Designing a nanobody against a bacterial ferredoxin

Our target was the ferredoxin subunit of the bacterial benzene 1,2-dioxygenase system, a small electron carrier. The site lay mostly in loops, where a run of hydrophobic side chains sat alongside histidines and arginines.

The target sequence was: MAERWIAVASPRDIPPGTARVVQAGGRSLAVCNVDGQFFAVQNLCTHDGGPLGEGVLFGYAIECPRHGARFDVRTGAVLALPAVRPIQTFKTRIQGDKIEVALPD

The binder, a nanobody, started as: EVQLVESGGGVVQPGGSLRLSCAASGFTFRSSLMAWYRQAAGIERELIASIDDDGETYYVDSVKGRFTISRDNSENTMYLQMNSLRAEDTGLYYCARADPRDPRKIYWGQGTLVTVSS

Computed backbone of the complex, before any changes:
């Protein structure tokens, strides 16, 4: 499967311990900064479709602001009810002064 | 009053099997999101399997293929069939419930101990 890399933000725009919603390749994504490492996940809570990237980041866990479902940003794994399905994750890299996210073609 | 009572824990040899039960009362069981969590000594509880009101299941990778979550809505009971048990499966196993109408509140049972040792 071919992937393309899309620049979505500067590292300076996403302080450690926070997430930012970005749009890339027709998708809404949450880009999370965990101690200087960047992780990209879908911006859609699998419990009820809530805006996951507007939630609170606790270490590697992002918590949906609607009903408190939690997910591991590294793997997409469900960490807490009420979610019962994992979220999609995407590869990231730093190229120059940009965070890039790998999206499928 | 919401009550979740786990049972079925015990001591078992590696490779063995156990079946855990979670008897539920005080809420509409068939519409609830249910899960099993486990807690090994010195670490936080971790979700290991879940089952929604439609019967759809989810498993973390470390138990997938070995554990089976199920529910019996006529008996208000959730189960965890644990096969091919390993020493790292040792811990307290908790039943957990989220009501889709009030999912910020997670209700917990008291836990049942599973010890996997030779």
């Amino acid at each position: 499967m071919a992937e393309r890399w899309i620049a979505v933000a500067s590292p300076r725009d996403i302080p450690p311990g926070t997430a930012r919603v970005v749009q890339a390749g027709g998708r809404s994504l949450a880009v999370c900064n965990v101690d200087g490492q960047f992780f990209a996940v879908q911006n859609l809570c699998t419990h009820d479709g809530g805006p996951l990237g507007e939630g609170v980041l606790f270490g590697y866990a992002i918590e949906c602001p609607r009903h408190g479902a939690r997910f591991d940003v590294r793997t997409g794994a469900v960490l807490a009810l009420p979610a019962v399905r994992p979220i999609q994750t995407f590869k990231t890299r730093i190229q120059g002064d940009k965070i890039e996210v790998a999206l499928p073609d | 009053e919401v009550q979740l009572v786990e049972s079925g824990g015990g001591v078992v040899q590696p490779g063995g099997s156990l079946r855990l039960s979670c008897a539920a009362s005080g809420f509409t069981f068939r519409s609830s999101l249910m899960a099993w969590y486990r807690q090994a000594a010195g670490i936080e509880r971790e979700l290991i399997a879940s089952i929604d009101d439609d019967g759809e299941t989810y498993y973390v990778d470390s138990v997938k293929g070995r554990f089976t979550i199920s529910r019996d809505n006529s008996e208000n009971t959730m189960y965890l069939q644990m096969n091919s048990l390993r020493a790292e499966d040792t811990g307290l196993y908790y039943c957990a419930r989220a009501d889709p109408r009030d999912p910020r509140k997670i209700y917990w049972g008291q836990g049942t101990l599973v010890t996997v040792s030779s």

All structures and binding outcomes here were computed, not measured. Residues are numbered sequentially along each chain, not by an antibody scheme.

At the start, the binder's framework met target residues Leu79 to Leu81, while its three variable loops, CDR1, CDR2 and CDR3, covered Leu81 and the surrounding surface. Each trial mutated the best design so far, which I will call the baseline, and was compared with it.

The first trial put proline in place of Asp52 in CDR2, and predicted binding was reduced. The aspartate had rested against target Val84, whereas the variant had no reliable placement on the target. Proline removes a charge and restricts the backbone, and either may have mattered in this setting.

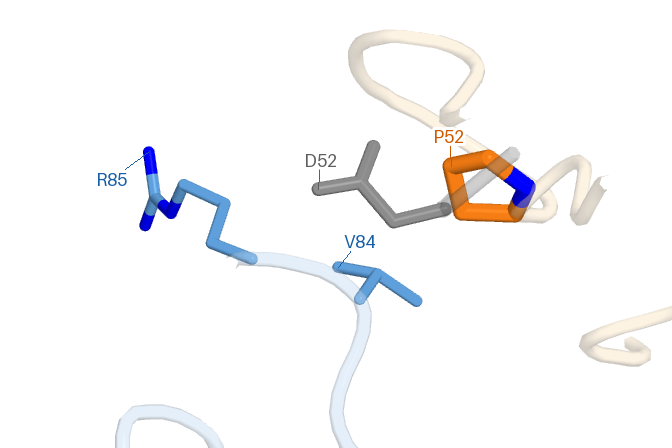
Proline in place of Asp52 near target Val84 and Arg85, with the old side chain gray, the new one orange and target residues blue. Dashes in these pictures mark polar contacts in a single prediction; a bond that most other predictions lack is treated as absent in the text.

Trial 2, arginine in place of Ala98 in CDR3, was computed to be unfavorable. The alanine's methyl group had touched target Leu81 and Pro82, and with arginine the binding arrangement became uncertain. A long, charged side chain probably fitted poorly against that nonpolar pair.

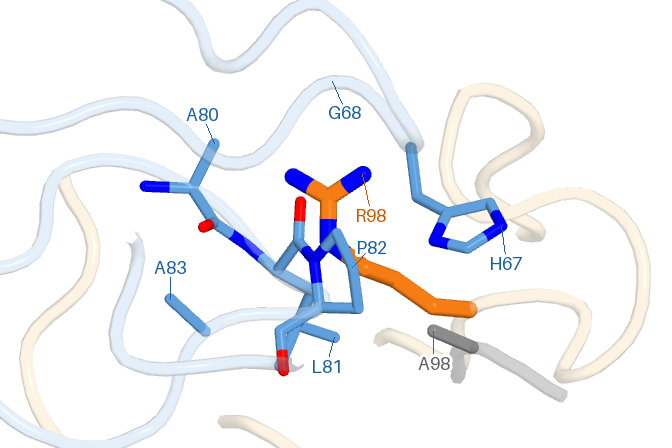
Arginine in place of Ala98, overlaid on the baseline pose near target Leu81 and Pro82.

Trial 3 combined glutamine in place of Leu33 in CDR1 with leucine in place of Asp52, for a large predicted gain. Position 33 shifted its contact from target Pro82 to Val84, and the new leucine lay against both Val84 and Arg85, where aspartate had reached only Val84. A nonpolar side chain plausibly suited the valine and the arginine's hydrocarbon stem, although neither mutation can take the credit alone.

Elsewhere, binder Glu44 gained a salt bridge to target Arg70, and binder Tyr37 and Leu47 gained packing against target Leu81 and Val78, respectively. Binder Tyr58 lost its hydrogen bond and packing with target Val78, and binder Ala98 left target Leu81. This variant became the baseline.

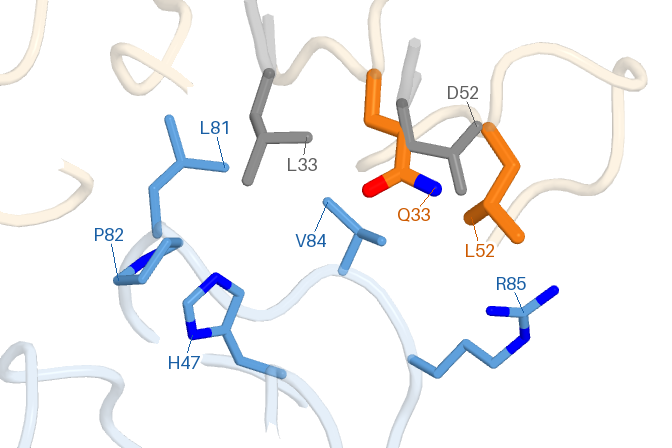
Glutamine in place of Leu33 and leucine in place of Asp52, near target Pro82, Val84 and Arg85.

Trial 4 placed two mutations in CDR3, histidine in place of Arg97 and glutamate in place of Pro103, and came out behind in the prediction. Position 97 only grazed target Leu81 either way. The glutamate kept proline's contacts with target His47, His67 and Pro82 and added a hydrogen bond to His47, so the contacts did not explain the loss.

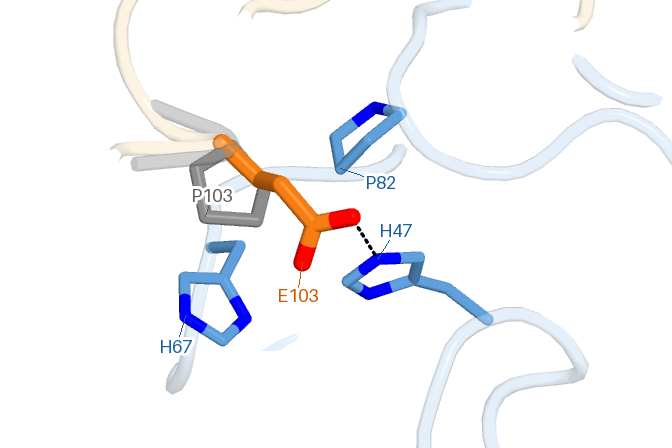
Glutamate in place of Pro103, near target His47, His67 and Pro82.

In trial 5, tyrosine in place of Ala35 in CDR1 and glycine in place of Leu52 were predicted to be severely damaging. The alanine had touched target Leu81, the leucine had covered Val84 and Arg85, and no dependable complex emerged without them. The ring may have crowded the interface, while glycine left no side chain for packing.

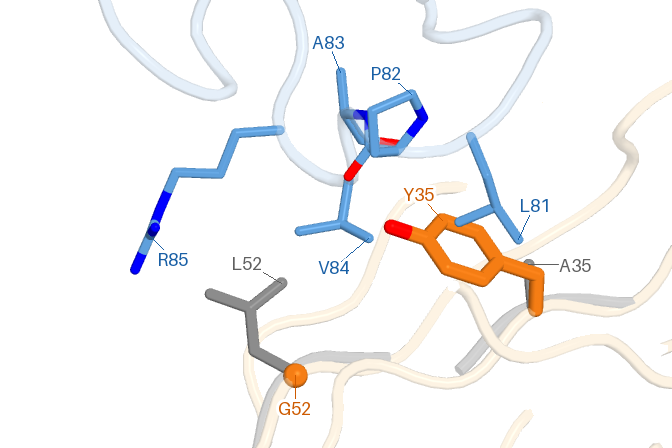
Tyrosine in place of Ala35 and glycine in place of Leu52, overlaid on the baseline pose near target Leu81, Val84 and Arg85.

Trial 6 put arginine in place of Ser50 and phenylalanine in place of Tyr58, both in CDR2, and predicted binding was greatly reduced. The serine had sat against target Val84 and hydrogen bonded to its backbone, while the tyrosine lay on target Arg85 and Pro86. The variant could not be placed with confidence, perhaps because arginine needed far more room than serine.

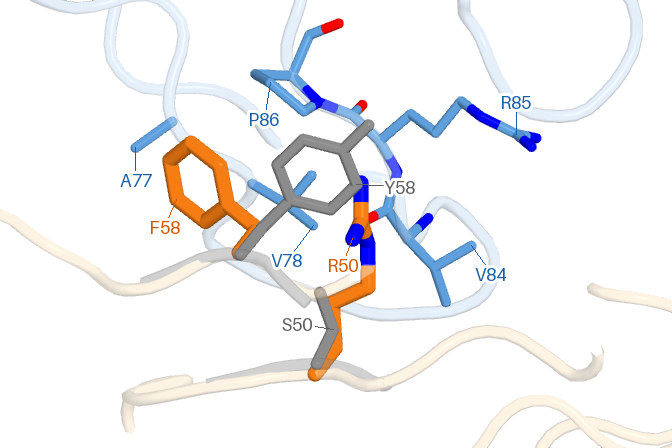
Arginine in place of Ser50 and phenylalanine in place of Tyr58, overlaid on the baseline pose near target Val84, Arg85 and Pro86.

Tyrosine in place of Gln33 and phenylalanine in place of Ala96 in CDR3 made up trial 7, a large predicted loss. The glutamine had contacted target Val84, and the alanine had just brushed Leu81. Two added rings may have been too bulky, but the model was too uncertain to show their contacts.

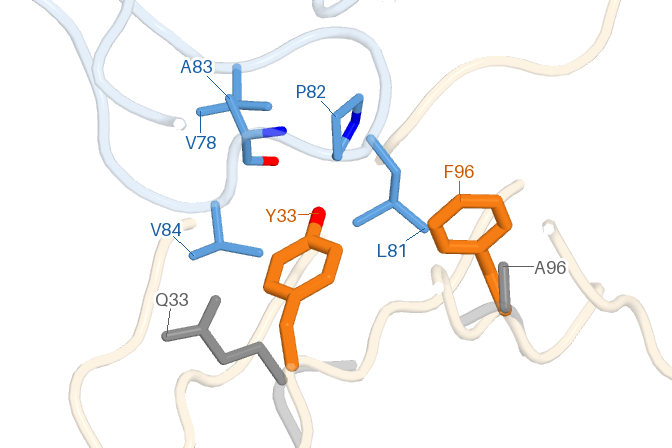
Tyrosine in place of Gln33 and phenylalanine in place of Ala96, overlaid on the baseline pose near target Leu81 and Val84.

Trial 8, with threonine in place of Ser50 and leucine in place of Ala98, was computed to be strongly unfavorable. The old residues had met target Val84 and Pro82, respectively, and the variant found no convincing fit. Threonine retains a hydroxyl, so added bulk at one or both positions seemed the likelier cause.

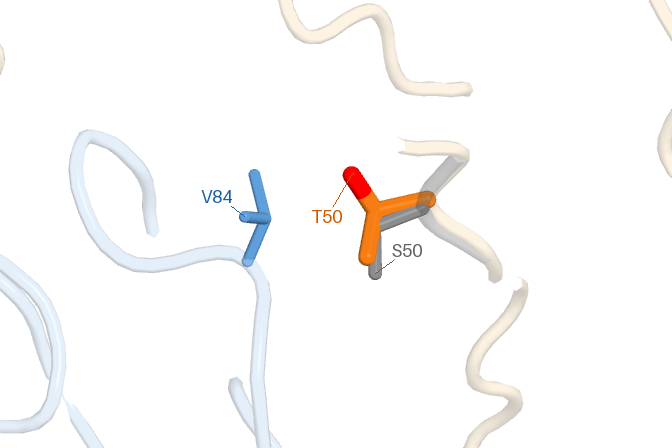
Threonine in place of Ser50, overlaid on the baseline pose near target Val84.

Trial 9 paired tyrosine in place of Gln33 with threonine in place of Ala98 and came out far behind in the prediction. Their packing on target Val84 and Pro82 gave way to an uncertain interface. Both mutations enlarged side chains facing the same target loop, which again suggested crowding.

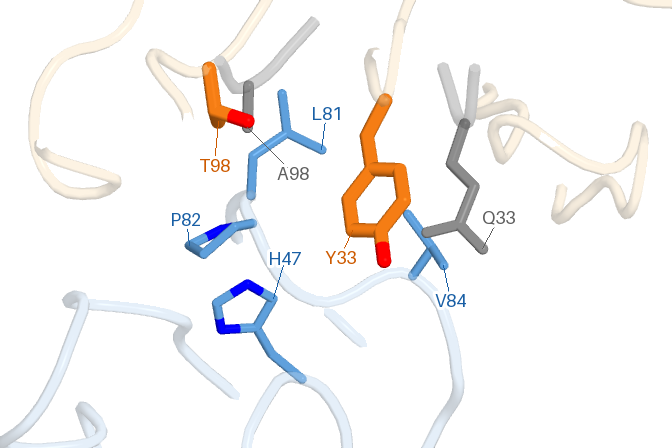
Tyrosine in place of Gln33 and threonine in place of Ala98, near target Pro82 and Val84.

With aspartate in place of Gln33 and histidine in place of Ala98, trial 10 gave a large predicted loss. The same contacts with target Val84 and Pro82 were at stake, and no clear binding mode appeared. Histidine was the more suspect mutation, since every larger residue tried at position 98 had accompanied a loss.

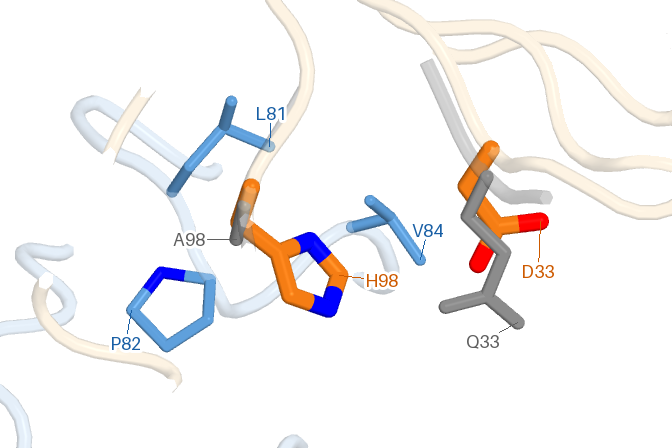
Aspartate in place of Gln33 and histidine in place of Ala98, near target Leu81, Pro82 and Val84.

Trial 11 made one mutation, arginine in place of Tyr58, which was predicted to be highly damaging. The tyrosine had lain against target Arg85 and Pro86, and its replacement left the complex poorly defined. The likely costs were losing a flat packing surface and bringing a positive charge beside the target's arginine.

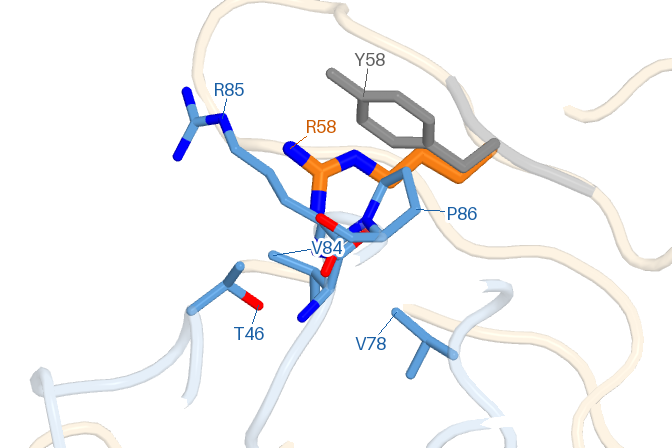
Arginine in place of Tyr58, overlaid on the baseline pose near target Arg85 and Pro86.

In trial 12, leucine in place of Gln33 and valine in place of Ala96 sharply reduced predicted binding. Glutamine's contact with target Val84 and alanine's slight touch on Leu81 had no trustworthy counterparts in the variant. Because leucine was the original residue at 33, this hinted that replacing it had mattered in trial 3, though the valine could also have been responsible.

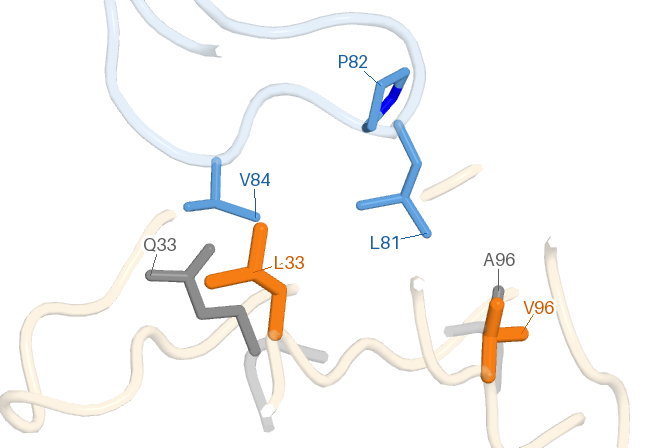
Leucine in place of Gln33 and valine in place of Ala96, near target Leu81, Pro82 and Val84.

Trial 13 put lysine in place of Arg104 in CDR3, and predicted binding was essentially unchanged. Both side chains leaned on target His67, suggesting that either long, positive residue could serve. The baseline kept its arginine.

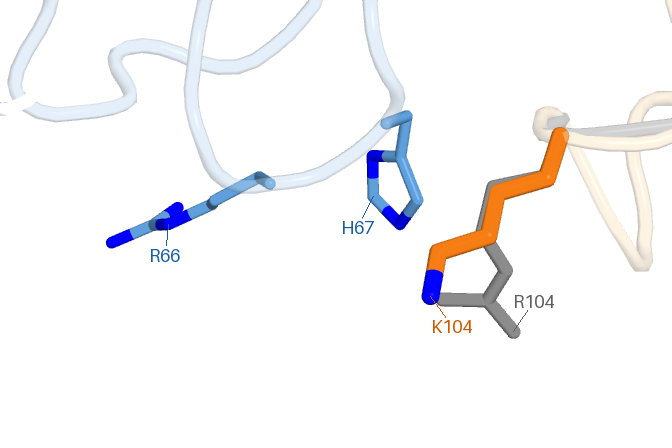
Lysine in place of Arg104, near target Arg66 and His67.

Valine in place of Ser50 and leucine in place of Arg104, in trial 14, were computed to be very unfavorable. Valine lacks the hydroxyl that can bond to the backbone of target Val84, and leucine offered a shorter, uncharged partner for target His67. Either could have mattered, and the binder's position was left unresolved.

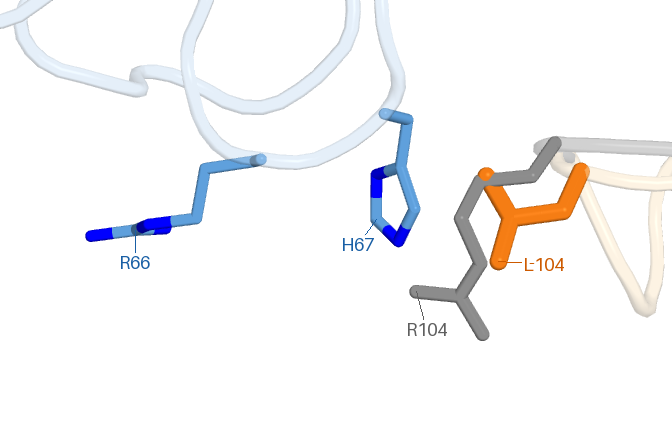
Leucine in place of Arg104, near target Arg66 and His67.

Trial 15 brought phenylalanine in place of Tyr58 and glycine in place of Ala96, for a predicted loss. The ring still lay on target Arg85 and Pro86, and position 96 still skimmed target Leu81, so the contacts offered no explanation. Since phenylalanine allowed a defined complex here, the arginine at 50 looked the likelier problem in trial 6.

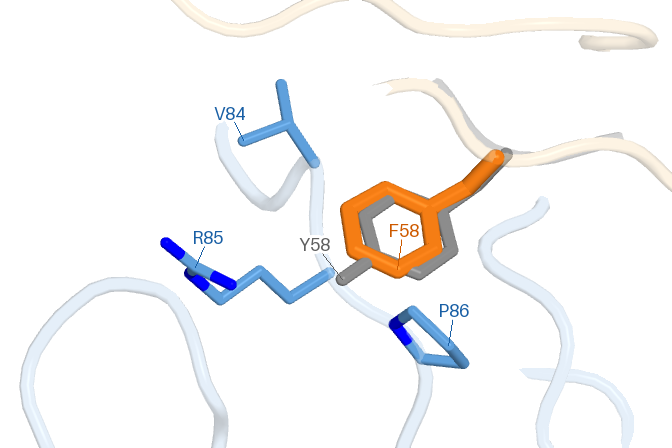
Phenylalanine in place of Tyr58, near target Val84, Arg85 and Pro86.

In trial 16, proline in place of Leu52 was predicted to be advantageous. Proline kept the packing on target Val84 and Arg85, and binder Asp54 gained a salt bridge to that arginine. Binder Leu47 meanwhile lost a backbone hydrogen bond with target Leu79 and its contact with Leu81. Proline may have held CDR2 in a shape that presented Asp54 well, and it was carried forward.

The same residue had come out behind in the first trial, when it replaced aspartate and position 33 was still leucine. Its value therefore appeared to depend on its surroundings.

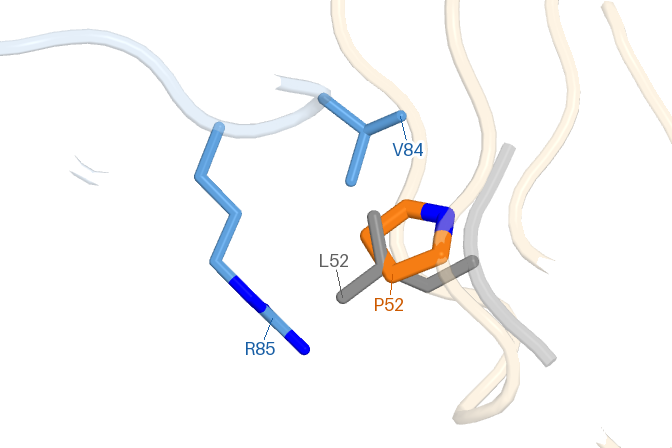
Proline in place of Leu52, near target Val84 and Arg85.

Trial 17 put tyrosine in place of Arg104 and phenylalanine in place of Ile106, both in CDR3, and fell far behind in the prediction. In this baseline, the arginine touched target His67 and hydrogen bonded to the backbones of Pro65 and Arg66, while the isoleucine met target Leu81. The variant had no credible docking arrangement, possibly because rigid rings could reproduce neither arginine's bonding nor isoleucine's fit.

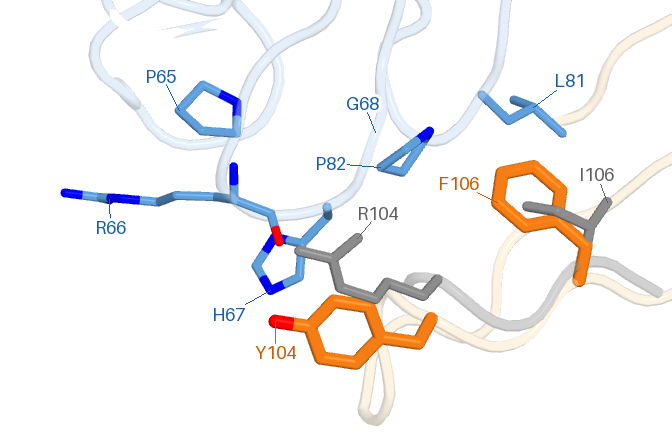
Tyrosine in place of Arg104 and phenylalanine in place of Ile106, overlaid on the baseline pose near target Pro65, Arg66, His67 and Leu81.

With aspartate in place of Gln33 and aspartate in place of Glu56 in CDR2, trial 18 improved predicted binding. Position 33 still touched target Val84, and binder Leu47 regained its contact with target Leu81. Position 56 gave up a salt bridge to target Arg85 and kept no lasting contact. A shorter side chain at 33 may have let the surfaces settle together, but the contacts explained the gain only in part, and neither mutation was tested alone. Both entered the baseline.

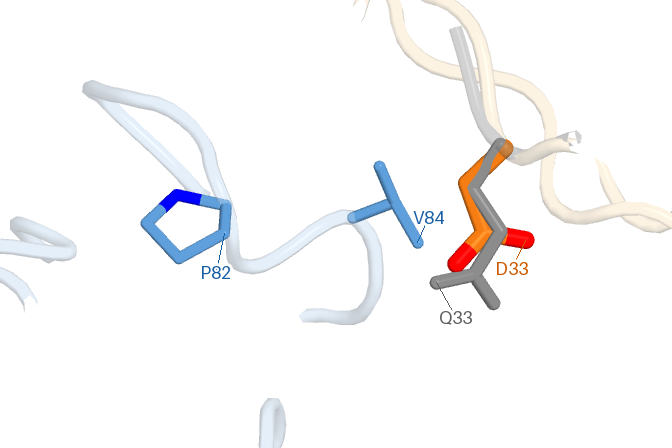
Aspartate in place of Gln33, near target Pro82 and Val84.

Trial 19, leucine in place of Asp33 and aspartate in place of Pro52, was predicted to be severely damaging. The outgoing residues had both touched target Val84, with proline also reaching Arg85, and restoring the starting pair left no well-defined complex. This supported the importance of the two positions without separating them.

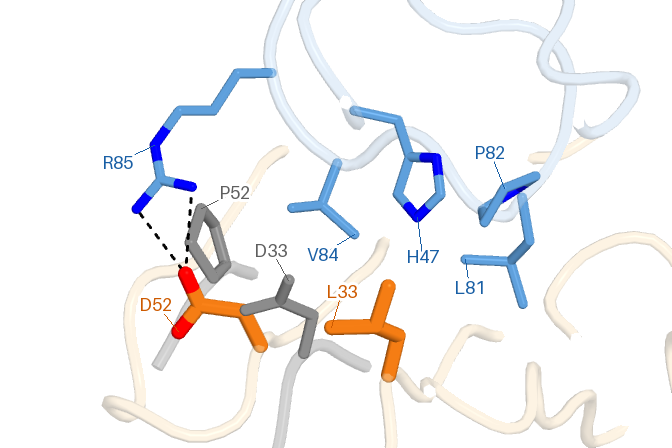
Leucine in place of Asp33 and aspartate in place of Pro52, near target Pro82, Val84 and Arg85.

The best design overall came from trial 18. It carried aspartate in place of Leu33, proline in place of Asp52 and aspartate in place of Glu56, and it came out far ahead of the start in the prediction, with a confidently modelled interface.

Its sequence was: EVQLVESGGGVVQPGGSLRLSCAASGFTFRSSDMAWYRQAAGIERELIASIPDDGDTYYVDSVKGRFTISRDNSENTMYLQMNSLRAEDTGLYYCARADPRDPRKIYWGQGTLVTVSS

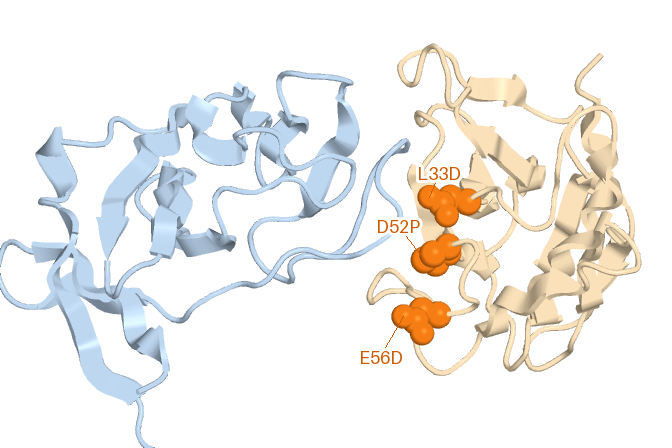
The final complex, with the target pale blue, the binder pale orange and side chains that differ from the start as orange spheres.

So what did this target want from a binder? Around target Leu81, the predictions favored a largely hydrophobic surround of binder Ala35, Tyr37, Leu47 and Ile106, with the tyrosine also bonding to the target backbone. At target Val84, they favored aspartate or glutamine at 33, a small hydrogen-bonding serine at 50 and, once 33 was polar, proline at 52. Target Arg85 was met by the binder's acidic Asp54 and by the ring of Tyr58, which also covered target Pro86. In CDR3, they favored a small alanine at 98 against target Pro82, proline at 103 against the two histidines, and a long, positive residue at 104.

The predictions argued against enlarging Ala98 or putting arginine at 58. Less certainly, because those mutations came in pairs, they also argued against added bulk at 35, 50 or 96, leucine or tyrosine at 33, and aromatic rings at 104 and 106. Overall, they favored compact side chains close to the target loop from Leu81 to Val84, with hydrogen bonds to its backbone and a complementary charge at its edge.